# A three-helix minibinder against a VapC toxin

The starting design was a 67-residue minibinder whose three helices lay against a mostly helical face of its target, a bacterial VapC family toxin from a type II toxin-antitoxin system.

Target sequence: MSAARARKYVLDTNLFIQAFRAPAANAELQRFHLLFAPFEFLSAVVAQELLAGTRTRADRRKLQRHVLDVFARRGRIVAPSARAWEQSGIVLAELVRREGLALRRDVLLAVSCREAGLVLVTDNGRDFDRIARITNFEFIEPWPVPTHG

Starting binder sequence: NFSDVDDKLLKKIYKIMAKIDKALAKRGDDMTESEIIEIMIRVIEEMADDDDEDLQEVLELLRERRR

Structure prediction before any mutation:
Amino acid sequence: MSAARARKYVLDTNLFIQAFRAPAANAELQRFHLLFAPFEFLSAVVAQELLAGTRTRADRRKLQRHVLDVFARRGRIVAPSARAWEQSGIVLAELVRREGLALRRDVLLAVSCREAGLVLVTDNGRDFDRIARITNFEFIEPWPVPTHG
Amino acid sequence: NFSDVDDKLLKKIYKIMAKIDKALAKRGDDMTESEIIEIMIRVIEEMADDDDEDLQEVLELLRERRR
Repeated sequence: MSAARARKYVLDTNLFIQAFRAPAANAELQRFHLLFAPFEFLSAVVAQELLAGTRTRADRRKLQRHVLDVFARRGRIVAPSARAWEQSGIVLAELVRREGLALRRDVLLAVSCREAGLVLVTDNGRDFDRIARITNFEFIEPWPVPTHG
Repeated sequence: NFSDVDDKLLKKIYKIMAKIDKALAKRGDDMTESEIIEIMIRVIEEMADDDDEDLQEVLELLRERRR
């Protein structure tokens, strides 16, 4: 079975934040990183949010050195293209029209994942399900387990 | 909030991920999923302490997936 067809993943921001706060959540993140290392990407949307959440220069340096630089050196940071930004505006307008919801970052993240062929891993299935009704993208609940493919 | 996580553990996990990617880069683009998993196992075995229960569980899961 060719690795080119293997599913590729992006973790939503909250999964990192929960892992940094609680040992049990950290263990789940740890397991995912190791089980899916060749198939994991970091979204620039998520990276921005993680950096914005740091409170000290020391915390920011830790995040940069140990997480962001690792993905960057591996060529695994994915940013929305200009087209994805434009499409996210169209999808957001439709979400507001249909649901009255201005889920700006969620829409941008979903459209970016769709553009890049990535599966979003998130515990916010409610909001992303609403977005998925407007634009076809794939998301799953944490934590996927390895399957023999 | 990120200061609450064990810095040493965090470094180890991300170093393993980077080492896996480096090892895969040496092998070219046409590896099967099984070949990729075998490389992941080898890297993790090299870096896992015998008493690291979490890494040993990951190894068992990867060995099952390899089949």

All structures and binding effects described here were computed, not measured.

The binder's N-terminal loop rested on target Phe20. Helix 1 ran past target Gln30, His33 and His66 to a basic patch, where binder Asp21 formed salt bridges with target Arg74 and Arg76. Helix 2 covered target Pro38 and Phe39, while helix 3 lay over target Leu34 and Leu35. Each trial edited the best design so far, the incumbent, and was compared with it.

## The tail and the helical face

Trial 1, R67T, left predicted affinity essentially unchanged. The binder's terminal arginine had no stable partner, and threonine only grazed target His148, so little seemed to be at stake. The starting design remained the incumbent.

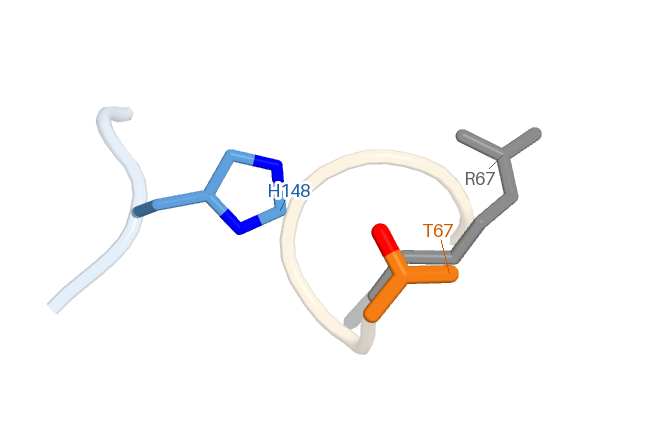
R67T beside target His148, with the old side chain in gray, the new one in orange and the target in blue. Dashes in these pictures mark polar contacts in a single prediction; only those that persist from model to model count as bonds in the text.

In trial 2, D21R+M40W gave far lower predicted affinity. Binder Asp21 had paired with target Arg74 and Arg76, and Met40 in helix 2 had lain against target Leu35 and Pro38. The variant could not be placed reliably on the target. Charge repulsion at position 21 and crowding at position 40 are both plausible causes, but the trial did not separate them.

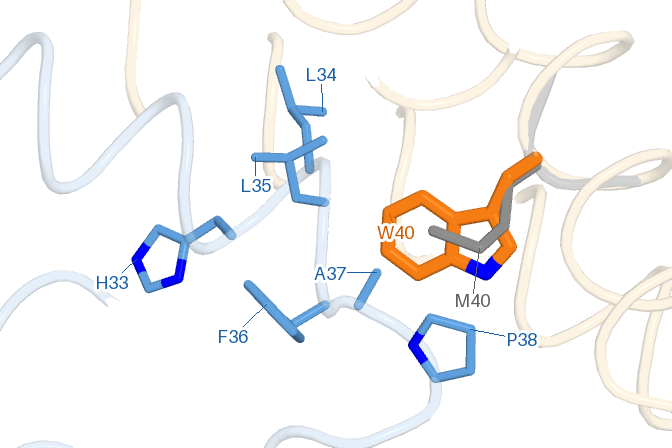
M40W, with the variant laid onto the earlier pose, near target Leu35 and Pro38.

Predicted affinity was also lower with L9Y+L62N in trial 3. On helix 1, Tyr9 kept the leucine's contact with target Gln30 and reached target Asn26. On helix 3, Asn62 only skimmed target Leu35, which Leu62 had covered, and binder Val58 lost its contact there too. A polar amide probably suited that greasy patch poorly, although the tyrosine may have contributed.

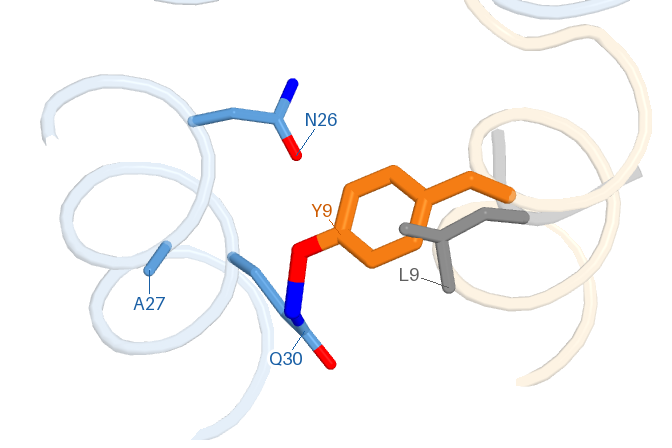
L9Y alongside target Asn26, Ala27 and Gln30.

## The middle of helix 1

Trial 4 introduced Y14I, and predicted affinity was higher. Binder Tyr14 had hydrogen-bonded to target His33 and touched target His66, Val67 and Val70. Isoleucine kept only the Val70 contact, and binder Leu9 and Lys11 lost contacts as well. These losses do not explain the gain, though a compact hydrophobic side chain may have fitted more easily between the helices. Y14I was carried forward.

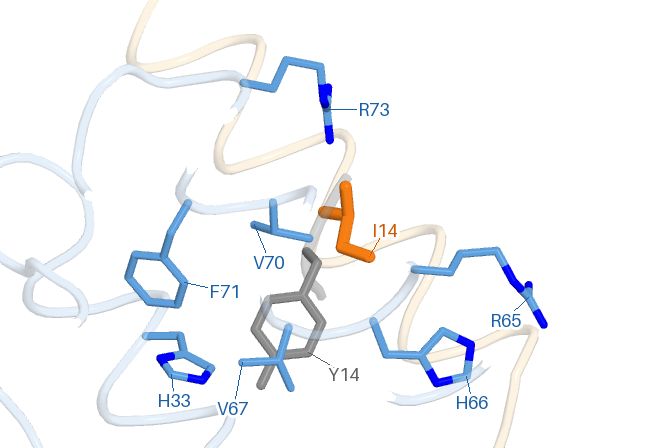
Y14I among target His33, His66, Val67 and Val70.

With D21N alone in trial 5, predicted affinity was far lower. Asparagine still lay against target Arg74, but the salt bridges to target Arg74 and Arg76 disappeared and the binder shifted, rearranging the contacts of its Phe2. Since asparagine is nearly the same size as aspartate, the negative charge was probably what mattered. That reading also fits the variant containing D21R.

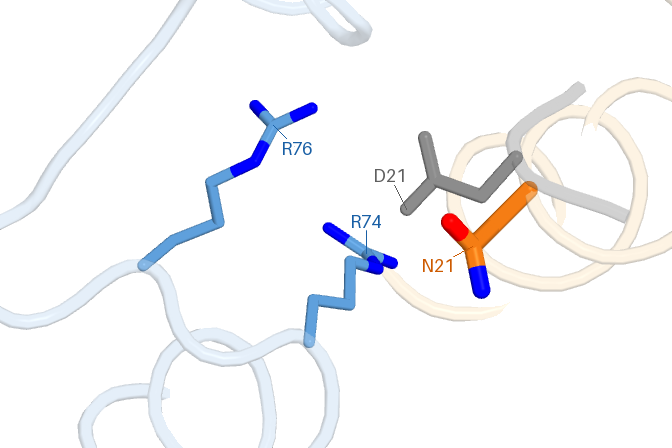
D21N facing target Arg74 and Arg76.

## Helices 2 and 3

Trial 6 combined I36F+E57Q and lowered predicted affinity. Binder Ile36 had sat on target Pro38 and Phe39, whereas phenylalanine met target Leu35, Ala37 and Pro38 in a shifted pose. On helix 3, Gln57 lost the salt bridge that glutamate had made with target Arg31. The bulkier ring, the missing charge or both could have been responsible.

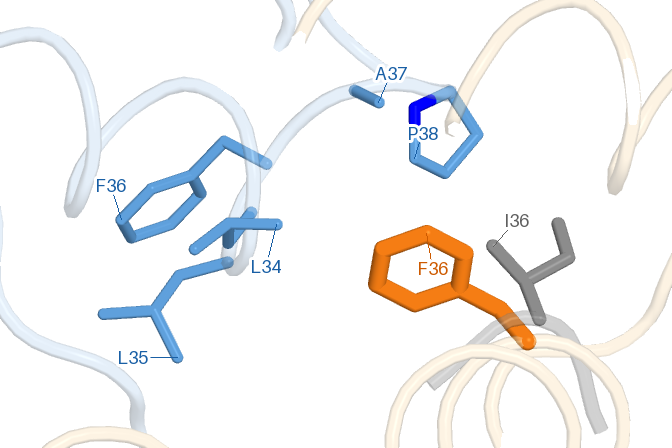
I36F, with the old binder laid onto the new pose, near target Leu35, Ala37 and Pro38.

L55F, in trial 7, made no appreciable difference to predicted affinity. On helix 3, phenylalanine turned a glancing contact with target Leu34 into a fuller one. Extra hydrophobic surface apparently added little here, and the edit was not kept.

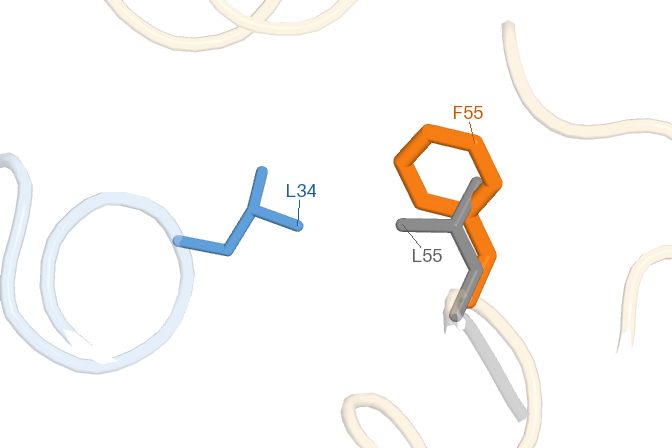
L55F next to target Leu34.

## Helix 1 and its flanking loops

Trial 8 tested A18Q+M31Y, for which predicted affinity was lower. Neither original residue had a steady partner on the target. Gln18 on helix 1 brushed target Arg73, while Tyr31 in the following loop made no lasting contact, and binder Val58 lost touch with target Arg31. The contacts offer no clear explanation.

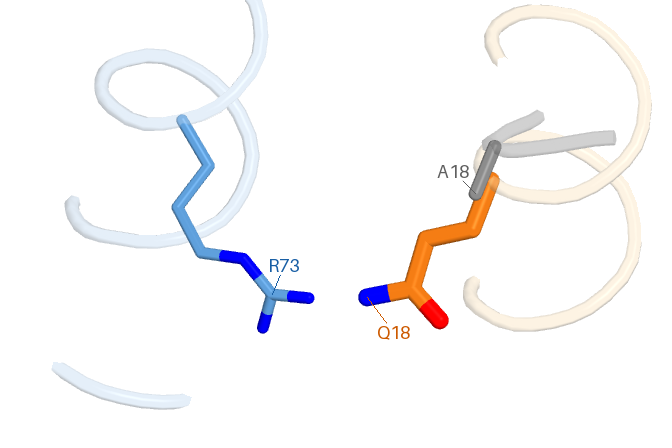
A18Q near target Arg73.

Trial 9, L10I+K11D, produced higher predicted affinity. Binder Ile10 preserved the leucine's contact with target His66, and Asp11 lightly touched that histidine where lysine had made no steady contact. Elsewhere, binder Glu33 settled against target Phe39. Replacing a positive charge with a negative one may have suited the nearby target Lys62 and Arg65, but neither edit was tested alone. Both joined Y14I in the incumbent.

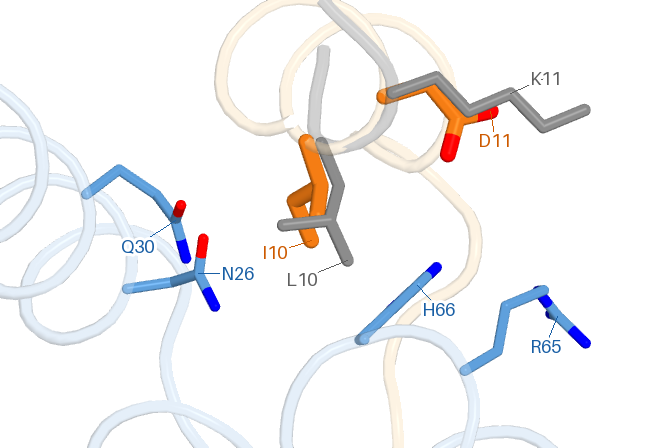
L10I+K11D with target Asn26, Gln30, Arg65 and His66.

Predicted affinity held about level with F2N+S3E in trial 10. In the N-terminal loop, Phe2 had leaned on target Phe20, Asp59 and Lys62, whereas asparagine only grazed the lysine. Binder Glu3 lost the serine's faint contact with target Phe20. These loop contacts may have mattered less than their appearance suggested, and the incumbent stayed in place.

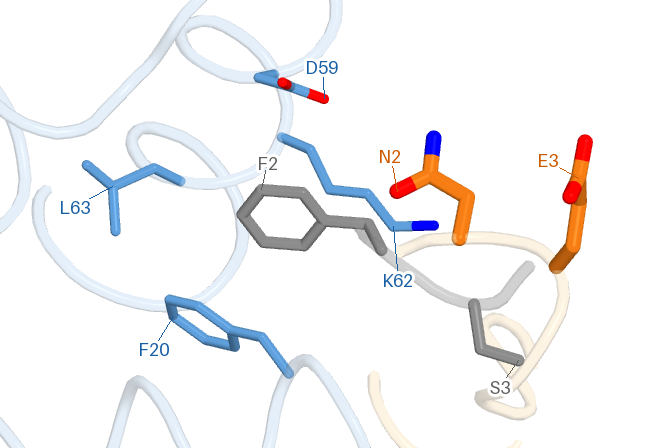
F2N+S3E near target Phe20, Asp59, Lys62 and Leu63.

In trial 11, I13T+L55V raised predicted affinity. Thr13 on helix 1 touched target Gln30 and Leu34, just as isoleucine had, while Val55 on helix 3 gave up a marginal contact with target Leu34. Binder Leu9 regained its contact with target Gln30. Smaller side chains may have let the helices settle, and threonine may suit a partly polar site, but the credit cannot be divided. Both edits were carried forward.

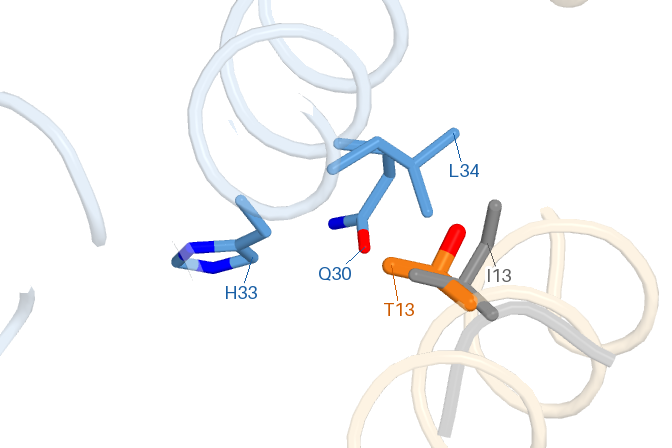
I13T against target Gln30, His33 and Leu34.

Trial 12 made the single edit F2Y, with little effect on predicted affinity. Tyrosine retained the ring's contacts with target Phe20, Asp59 and Leu63, reached target Lys62 and hydrogen-bonded to target His66. An interface hydrogen bond often just replaces one to water, which may be why it brought no clear benefit. The incumbent kept Phe2.

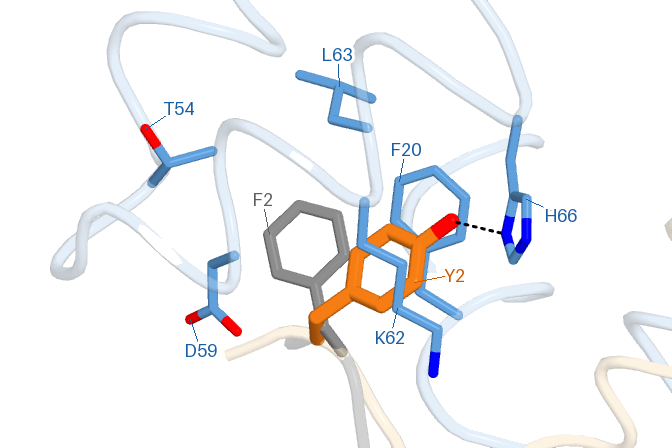
F2Y among target Phe20, Asp59, Lys62, Leu63 and His66.

For V5L+L24A, in trial 13, predicted affinity came out lower. Leu5 in the binder's loop touched target Phe20 as valine had. On helix 1, however, Ala24 no longer reached target Pro38, which leucine had covered. Losing that hydrophobic contact is the more obvious explanation, though an effect of V5L cannot be excluded.

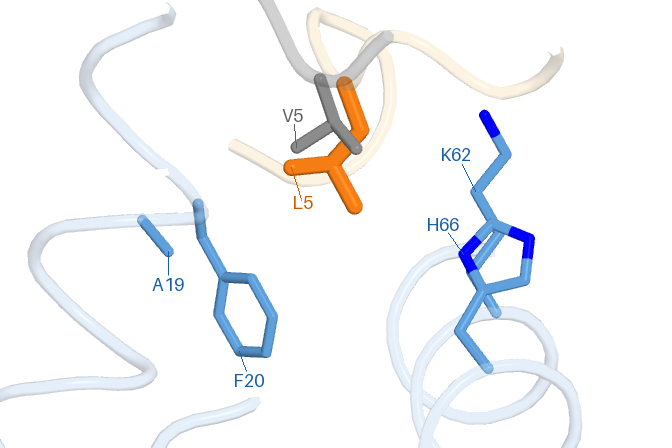
V5L near target Ala19, Phe20, Lys62 and His66.

## The rim of the interface

Trial 14, R67S, left predicted affinity about where it was. The binder's terminal arginine had been brushing target His148, and serine made no stable contact. As with threonine earlier, the position seemed indifferent to the change, which was not retained.

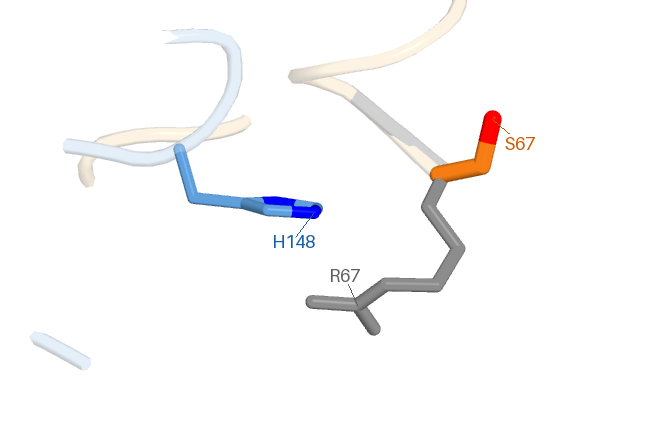
R67S beside target His148.

Trial 15 paired A18L+L61E, and predicted affinity was similar to the incumbent's. Leu18 on helix 1 reached target Arg74, which alanine had not. Glu61 on helix 3 preserved the leucine's contact with target Leu35 and added a salt bridge to target Arg31. The cost of partly burying a charge may have offset the new contacts. Neither edit was kept.

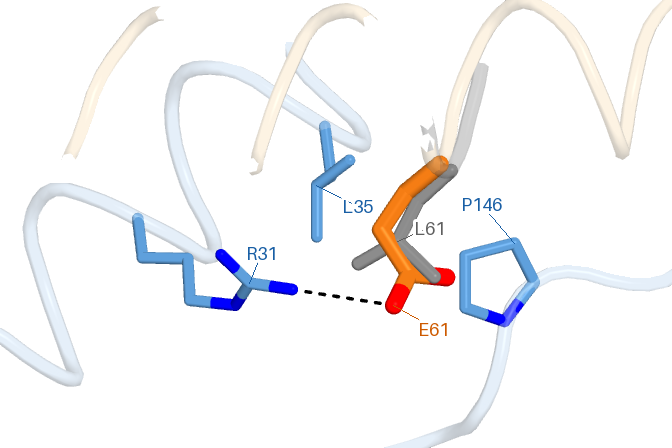
L61E with target Arg31, Leu35 and Pro146.

With D4P in trial 16, predicted affinity hardly moved. Binder Asp4 had made only light contact with target Phe20, Arg21 and Pro23, and proline made none that lasted. This loop position apparently contributed little, so the incumbent stood.

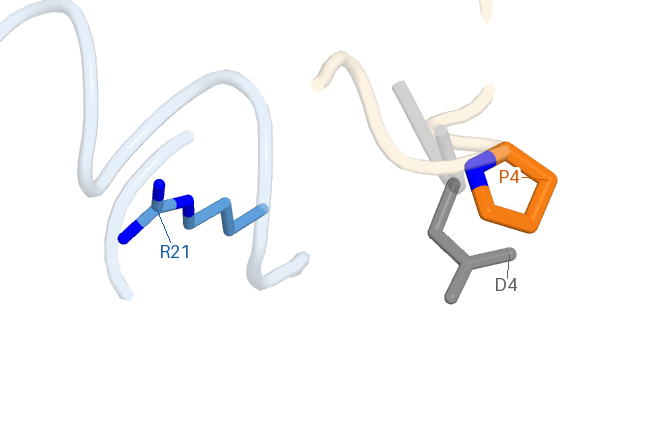
D4P near target Arg21.

## The interface as a whole

The best design was the incumbent from trial 11, carrying L10I+K11D+I13T+Y14I+L55V. Its predicted affinity was far higher than the starting design's, and its interface was modelled with confidence. In that model, binder Asp11 formed a salt bridge with target Arg65, consistent with the charge explanation for trial 9.

Final binder sequence: NFSDVDDKLIDKTIKIMAKIDKALAKRGDDMTESEIIEIMIRVIEEMADDDDEDVQEVLELLRERRR

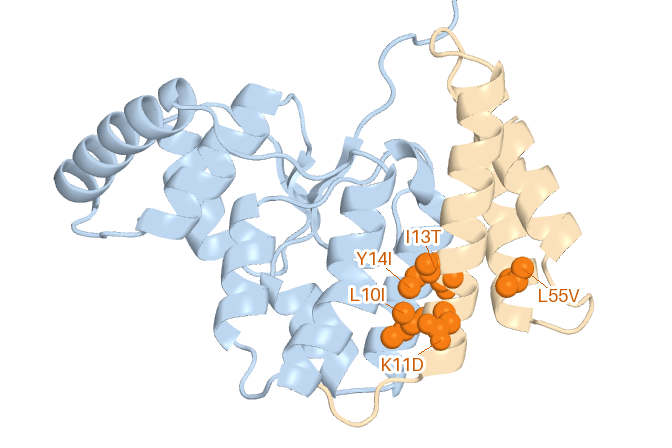
The final complex, with the target in pale blue, the binder in pale orange and side chains that differ from the start as orange spheres.

The predictions favor acidic side chains opposite this target's basic residues. The clearest case is binder Asp21 against target Arg74. Binder Asp7, Asp11 and Glu57 follow the same pattern with target Lys62, Arg65 and Arg31, respectively, though their individual contributions were not isolated.

They also favor aliphatic cover over target Leu34, Leu35 and Pro38, supplied by binder Ile16, Leu24, Ile36, Met40, Val58 and Leu62. Along helix 1, compact side chains fared well: isoleucine rather than tyrosine at position 14 and, within paired edits, isoleucine at 10 and threonine at 13. Binder positions 2, 3, 4 and 67 tolerated the changes tried, and extra contacts there brought no clear predicted gain.

Above all, the predictions argue against removing the negative charge at binder position 21. Less certainly, because the edits came in pairs, they argue against large aromatics at 36 and 40, a shortened side chain at 24, a neutral one at 57 and a polar one at 62.